A nanobody against a bacterial acyl carrier protein

How can a binder grip a surface where greasy side chains sit among negative charges? Covering hydrocarbon is usually rewarding, but burying a carboxylate without a partner is costly. That was the problem posed by this site on a bacterial acyl carrier protein. The structures and binding effects described here all came from computation, and none was measured.

The target sequence: MDRSKLLEQVVDVIADTLSVKKEAINEDTNLVDDIQVDSLDMVDLVLAIEQEFGIEIKDEDITPDIKTIKDVVELLEKYLKI

The starting nanobody: QVQLQESGGGLVQAGGSLRLSCAASGNIFRIYFMGWYRQAPGKERELVAGILRSGGTDYADSVKGRFTISRDNAKNTVYLQMNSLKPEDTAVYYCAVAALLSPGSRRAQHYWGQGTQVTVSS

In silico complex, binder last:
Amino acid sequence: MDRSKLLEQVVDVIADTLSVKKEAINEDTNLVDDIQVDSLDMVDLVLAIEQEFGIEIKDEDITPDIKTIKDVVELLEKYLKI
Amino acid sequence: QVQLQESGGGLVQAGGSLRLSCAASGNIFRIYFMGWYRQAPGKERELVAGILRSGGTDYADSVKGRFTISRDNAKNTVYLQMNSLKPEDTAVYYCAVAALLSPGSRRAQHYWGQGTQVTVSS
Repeated sequence: MDRSKLLEQVVDVIADTLSVKKEAINEDTNLVDDIQVDSLDMVDLVLAIEQEFGIEIKDEDITPDIKTIKDVVELLEKYLKI
Repeated sequence: QVQLQESGGGLVQAGGSLRLSCAASGNIFRIYFMGWYRQAPGKERELVAGILRSGGTDYADSVKGRFTISRDNAKNTVYLQMNSLKPEDTAVYYCAVAALLSPGSRRAQHYWGQGTQVTVSS
């Protein structure tokens, strides 16, 4: 899977889970500052990502260092080994 | 069925302290988040402090350095130590929990306490 398609899928999942328009989010979008994701929303997002991509994200990887959509994609690339 | 038992609210003078607690009980497979939101009259509910399963914490800017969230995993209980309280901290505080009820669940369920009033007098 190429990165451009992975990004599109991540944007789709995030938009659907958080009820935001996907046209308003991109790789540089900050989850907290731009779309007001809090820790409760982050739980919902992590579980949605796990379900969409068939992975299990370790607790140690669910950290405040995940700030942007790009950070989410990079974390996914690690789990999908691409 | 998940039940939340909140305690610790009340009336306190500015500069004082309160400790809120919230215990979750019932058939729970996994808790991902426990925390506190607050709502003052005429304002939107806002996150005050939360703690993730990983131990990571999240605080509103307005409470950083004054409030401390902690948990006791053996009791499924979260605590909010509120120090140096200000009149603007006056609100109803709601415990919030995100949890899976079974290993097969794919979406966390959100649970909210009934709310406890915190009033800080000047």

Numbering runs sequentially along each chain, without an antibody scheme. The binder faced a helical stretch of the target bearing Ser39, Leu40, Val43, Asp44 and Leu47, along with nearby Asp38 and the segment from Asp59 to Pro64. A script made each edit on the running best, initially the starting nanobody.

We begin in the binder's CDR2, with aspartate 58 to glycine. The aspartate had hydrogen-bonded to the target's Ser39. This edit was predicted to disfavor binding. Glycine made no lasting contact, and although the binder's Ala98 reached Val43, its Ser54 lost a hydrogen bond to the backbone of Ile62. Removing the side chain may have loosened the loop.

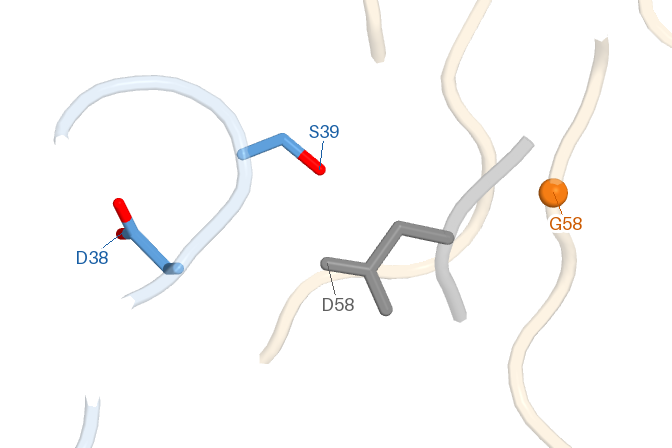
Aspartate 58 to glycine near the target's Asp38 and Ser39, with the old side chain gray, the new one orange and target residues blue. These views use one predicted model apiece and draw its polar contacts as dashes; the discussion ignores those that don't recur across predictions.

Aspartate 58 to serine replaced the same partner of Ser39 with a small hydroxyl side chain. It was likely detrimental to binding relative to the running best. Serine only grazed Ser39, perhaps because it lacks the aspartate's reach.

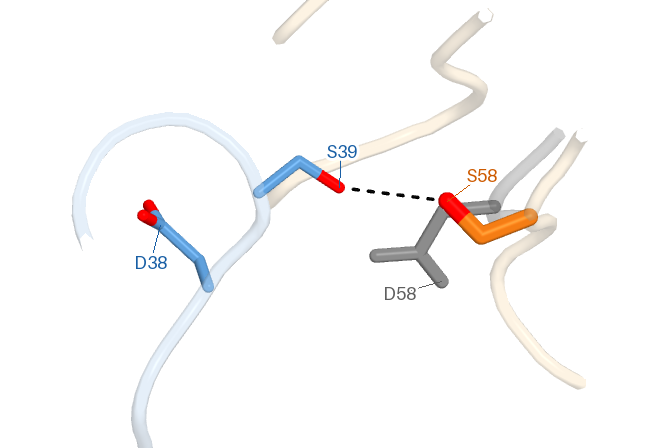
Aspartate 58 to serine, with the target's Asp38 and Ser39.

Also in CDR2 came arginine 53 to tyrosine. The arginine had lain against the target's Asp59 and formed a salt bridge with it. In predicted binding, this was a step backward. Tyrosine hardly met Asp59, and the binder's Ser54 again lost its backbone bond. The ring apparently offered nothing in exchange for what it removed.

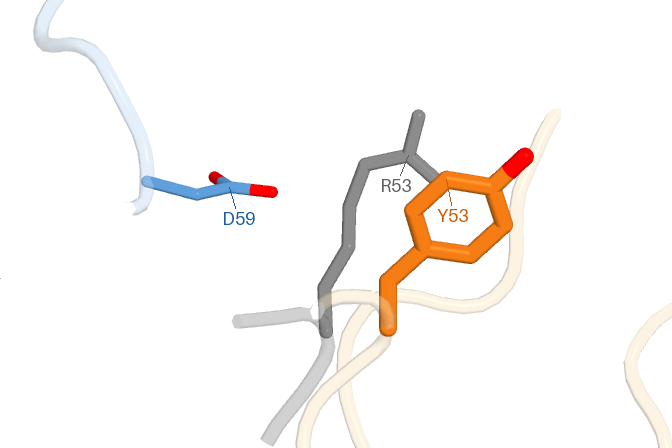
Arginine 53 to tyrosine, with the target's Asp59.

In CDR3, arginine 106 to lysine altered a residue resting on the target's Gln51. Its computed influence was neutral, so the arginine stayed. Lysine also rested on Gln51, suggesting that either long, positive side chain could serve.

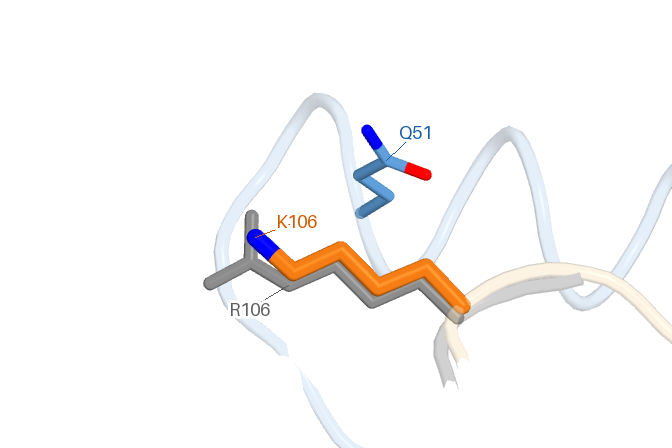
Arginine 106 to lysine, with the target's Gln51.

Alanine 108 to proline changed a CDR3 residue that only brushed the target's Val43, Asp44 and Leu47. The edit was predicted to benefit binding and was carried forward. Proline packed against all three, and the binder's Leu100 settled onto Leu47, although its Arg106 left Gln51. The ring probably filled a small gap while stiffening the loop.

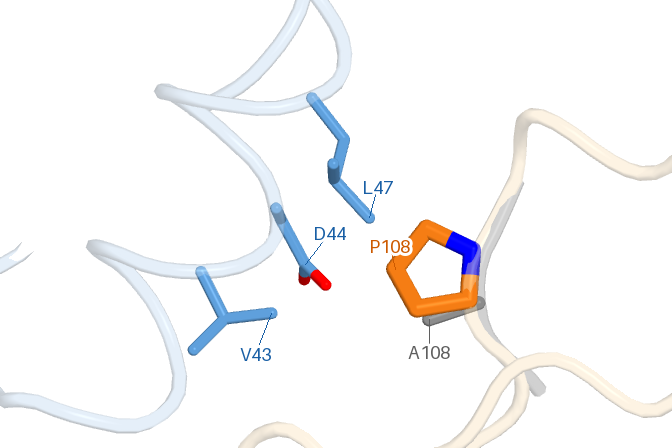
Alanine 108 to proline, with the target's Val43, Asp44 and Leu47.

Alanine 98 to threonine enlarged another CDR3 residue, which lightly touched the target's Leu40 and Val43. In modelled binding, this was a large step backward. The complex could not be placed with confidence, so there were no contacts to interpret. A branched, polar side chain may simply not fit beside those hydrocarbons.

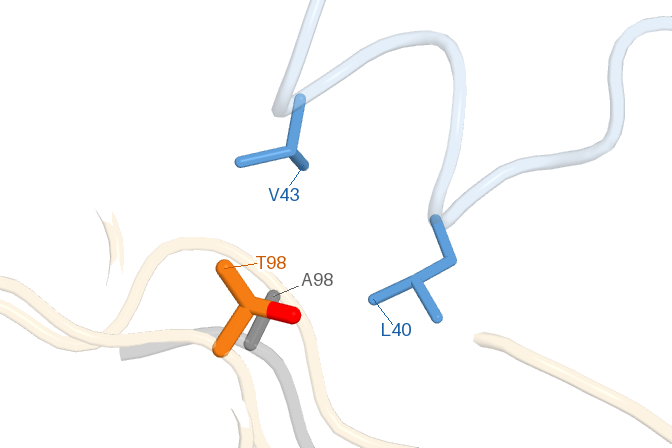
Alanine 98 to threonine, with the target's Leu40 and Val43.

Leucine 100 to phenylalanine put a ring where CDR3 leaned on the target's Leu47. It was predicted to disfavor binding strongly. Again no reliable arrangement emerged. Both side chains are hydrophobic, so size or shape was a plausible, though unproven, cause.

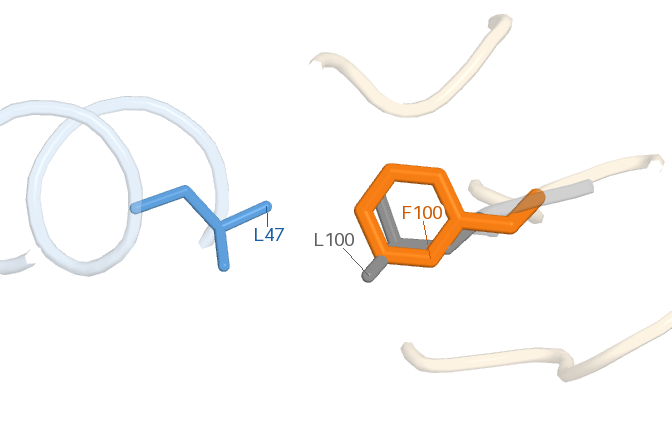
Leucine 100 to phenylalanine, with the target's Leu47.

In CDR1, phenylalanine 33 to tyrosine added a hydroxyl to a ring lying against the target's Ser39 and Leu40. This was likely very detrimental to binding. Tyrosine kept both contacts, but the binder lost Ser54's backbone bond and Leu100's hold on Leu47. Accommodating the hydroxyl may have shifted the whole binder.

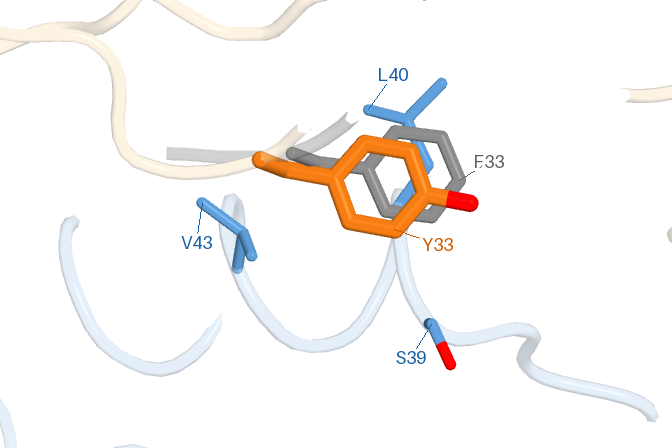
Phenylalanine 33 to tyrosine, with the target's Ser39, Leu40 and Val43.

Arginine 53 to isoleucine returned to the CDR2 residue paired with the target's Asp59. In predicted binding, it improved on the running best, and it joined Pro108. Isoleucine packed on Asp59 and Ile62, while the binder's Arg30 took over the salt bridge. The binder's Ser54 also met Glu60, and its Ala98 met Val43. A compact hydrocarbon seemed to suit this spot where tyrosine had not, though tyrosine had been tried before Pro108 arrived.

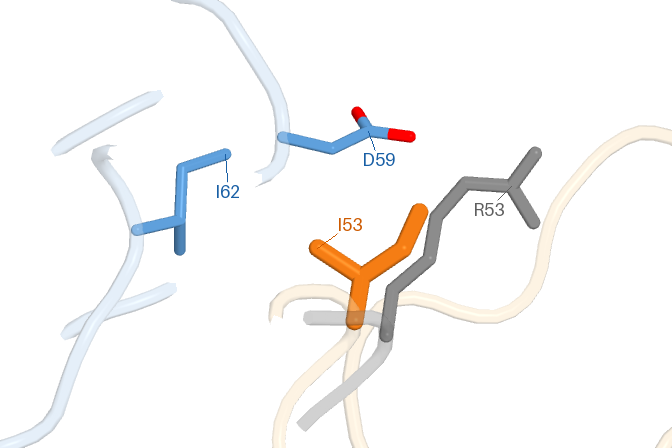
Arginine 53 to isoleucine, with the target's Asp59 and Ile62.

Arginine 30 to proline, in CDR1, removed that new partner of the target's Asp59. The predicted influence was roughly neutral, and the arginine was retained. Proline had no persistent contact, and the binder's Ala98 and Leu100 slipped off Val43 and Leu47. The contacts do not explain why these losses cost so little.

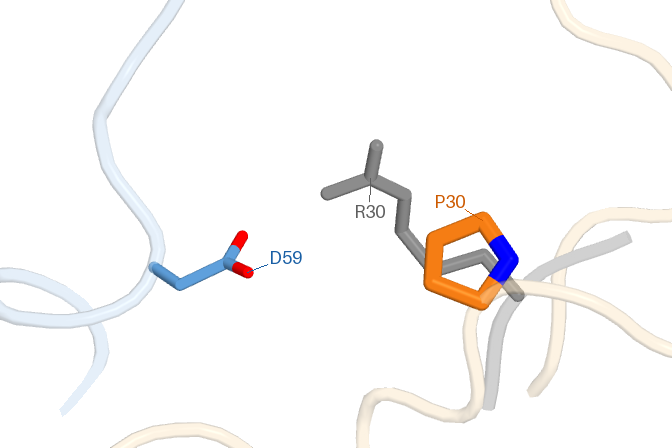
Arginine 30 to proline, with the target's Asp59.

Phenylalanine 33 to lysine exchanged the ring on the target's Ser39 and Leu40 for a flexible, charged chain. It was expected to be highly detrimental to binding. Lysine hydrogen-bonded to Ser39 and still touched Leu40, but the binder's Leu52 lost Ser39. Together with the tyrosine variant, this suggested that the position tolerates polar groups poorly, even on an acidic target.

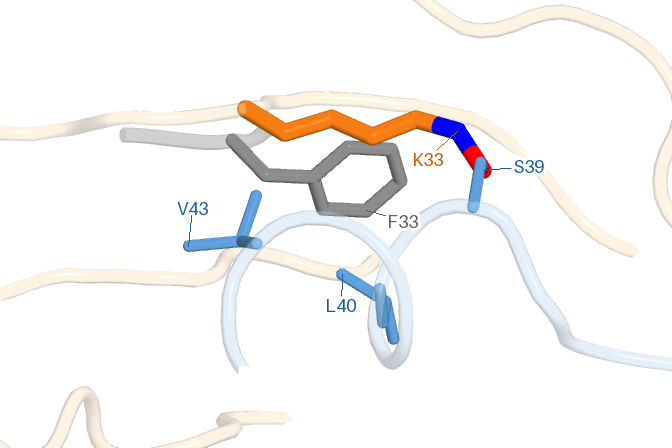
Phenylalanine 33 to lysine, with the target's Ser39, Leu40 and Val43.

Leucine 52 to isoleucine moved the branch point of a CDR2 side chain touching the target's Ser39, Thr63 and Pro64. Computed binding took a step backward. Isoleucine traded Ser39 for Ile62, and while the binder's Arg106 regained Gln51, its Ala98 and Pro108 both lost Val43. Branching nearer the backbone may have tilted the binder off the helix.

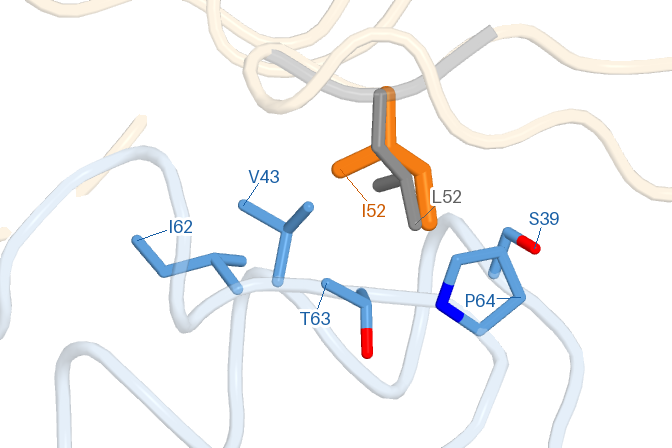
Leucine 52 to isoleucine, with the target's Ser39, Val43, Ile62, Thr63 and Pro64.

Histidine 110 to leucine changed a CDR3 residue that packed on the target's Leu40 and hydrogen-bonded to Asp44. This was predicted to disfavor binding heavily. Leucine kept only Leu40, and the binder's framework Tyr37 lost its contacts with Asp38 and Leu40, including the hydrogen bond to Asp38. Histidine probably suited this boundary because it could serve both a hydrocarbon and a carboxylate.

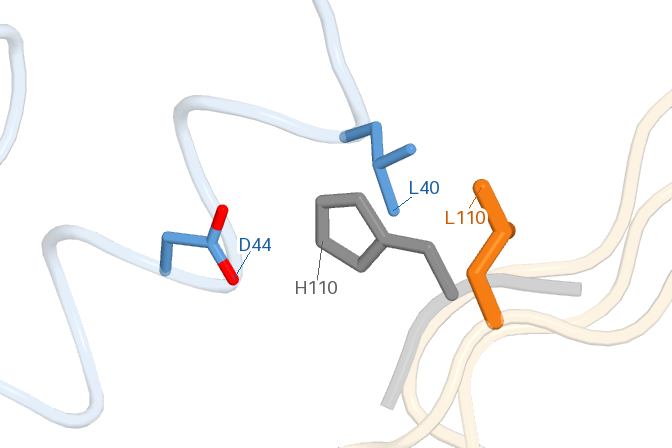
Histidine 110 to leucine, with the target's Leu40 and Asp44.

Proline 108 to phenylalanine enlarged the CDR3 residue set against the target's Val43, Asp44 and Leu47. It was likely detrimental to binding. Phenylalanine kept Val43 and Leu47, and the binder's Arg106 gained a backbone hydrogen bond with Gln51. However, the binder's Tyr32 and Leu100 lost Leu47, and its Ala98 lost Val43. A space that suited proline better than alanine was apparently too tight for this ring.

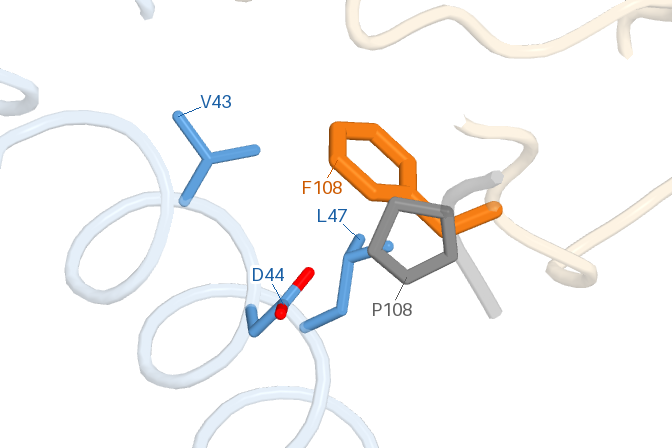
Proline 108 to phenylalanine, with the target's Val43, Asp44 and Leu47.

Arginine 30 to leucine again removed CDR1's salt bridge to the target's Asp59. In predicted binding, it fell far behind the running best. Leucine found no stable partner, and the binder's Leu52, Ala98 and Leu100 lost Ser39, Val43 and Leu47, respectively. Since proline had been tolerated, the missing bridge alone could not explain this. The two residues may shape the loop differently.

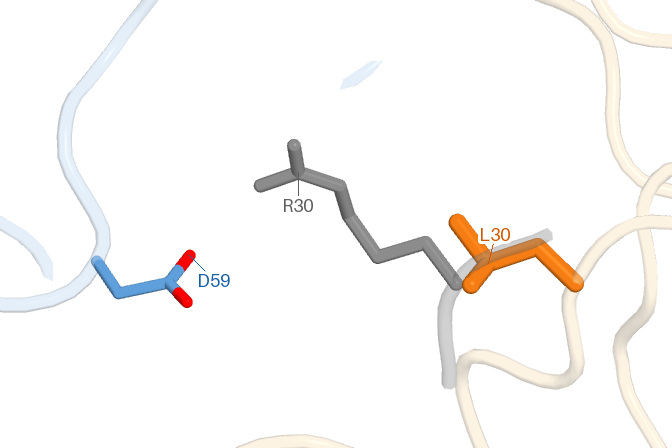
Arginine 30 to leucine, with the target's Asp59.

Arginine 106 to lysine was then repeated, with this CDR3 arginine now forming a salt bridge to the target's Glu50. Its modelled influence was again neutral, and the arginine remained. Lysine merely skimmed Leu47 and Gln51, so the bridge appeared to contribute little.

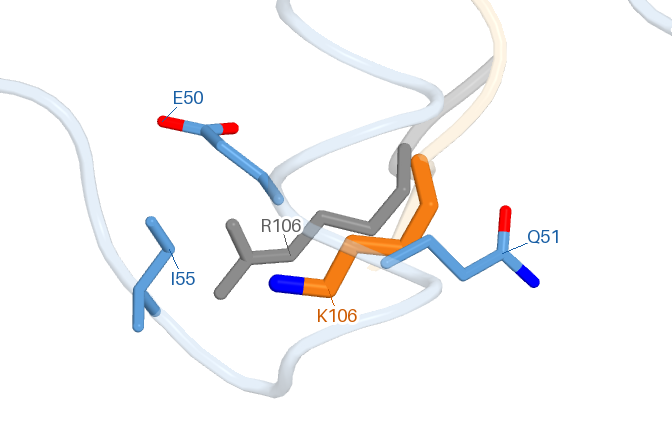
Arginine 106 to lysine, with the target's Glu50, Gln51 and Ile55.

Leucine 52 to phenylalanine placed a ring where CDR2 met the target's Ser39, Thr63 and Pro64. It was predicted to benefit binding and became the running best. Phenylalanine kept Ser39 and Pro64, gave up Thr63, and added Met42, Val43 and Ile62. It seemed to span helix and loop as neither leucine nor isoleucine could, outweighing the loss of the hydrogen bond from the binder's Asp58 to Ser39.

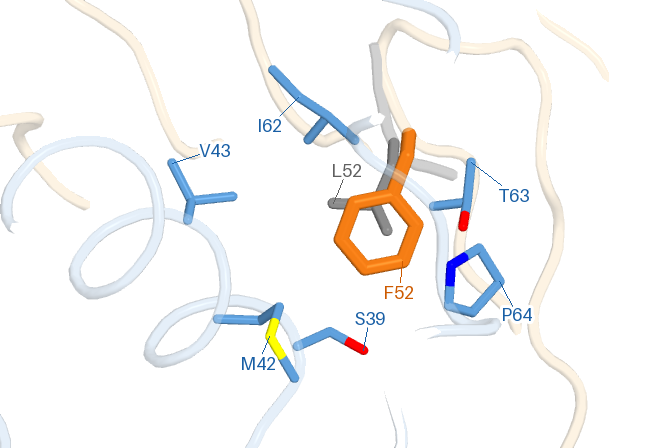
Leucine 52 to phenylalanine, with the target's Ser39, Met42, Val43, Ile62, Thr63 and Pro64.

Tyrosine 32 to methionine replaced a CDR1 ring covering the target's Val43, Leu47 and Ile62. In computed binding, this was a step backward. Methionine reached only Val43, although the binder's Asp58 recovered its bond to Ser39. The slimmer chain probably left too much hydrophobic surface uncovered.

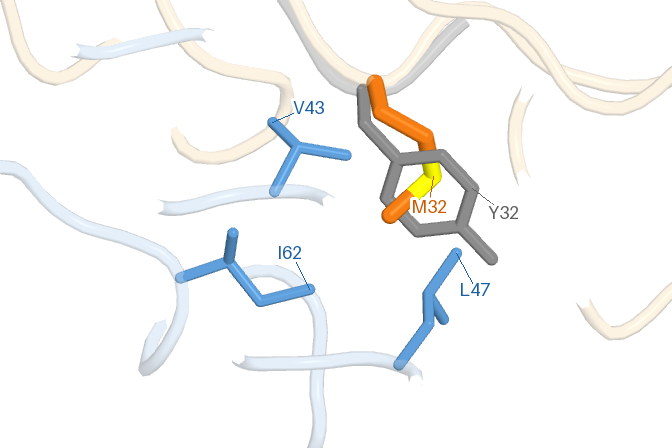
Tyrosine 32 to methionine, with the target's Val43, Leu47 and Ile62.

The best design overall thus carried alanine 108 to proline, arginine 53 to isoleucine and leucine 52 to phenylalanine. Its interface was modelled with confidence, and its predicted binding was far better than the starting nanobody's.

Its sequence: QVQLQESGGGLVQAGGSLRLSCAASGNIFRIYFMGWYRQAPGKERELVAGIFISGGTDYADSVKGRFTISRDNAKNTVYLQMNSLKPEDTAVYYCAVAALLSPGSRRPQHYWGQGTQVTVSS

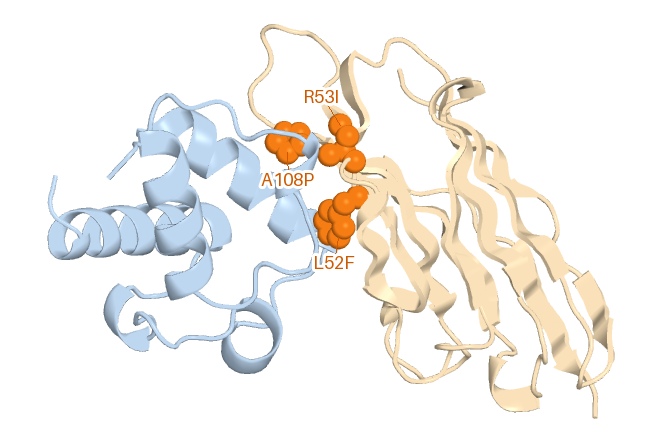
The final complex, with the target pale blue, the binder pale orange and side chains that differ from the start shown as orange spheres.

What, then, did this target want? The predictions favored closely fitted cover over its Leu40, Met42, Val43, Leu47 and Ile62. On the binder, that meant aromatic rings at 32 and 52, an unadorned phenyl ring at 33, and compact nonpolar residues in Ile53, Ala98, Leu100 and Pro108, with framework Trp112 also resting on Leu40. Among polar residues, they favored His110 facing the target's Asp44 and kept Tyr37 bonded to Asp38 and Ser54 to the Ile62 backbone. Aspartate was preferred at 58, though its hydrogen bond could be traded for better packing.

The predictions argued against extra bulk at binder positions 98, 100 and 108, polar groups at 33, isoleucine at 52, tyrosine at 53, and leucine at 30 or 110. Despite the target's negative charge, individual salt bridges appeared dispensable, and the favored side chains were those that added packing while leaving most of their neighbors in place.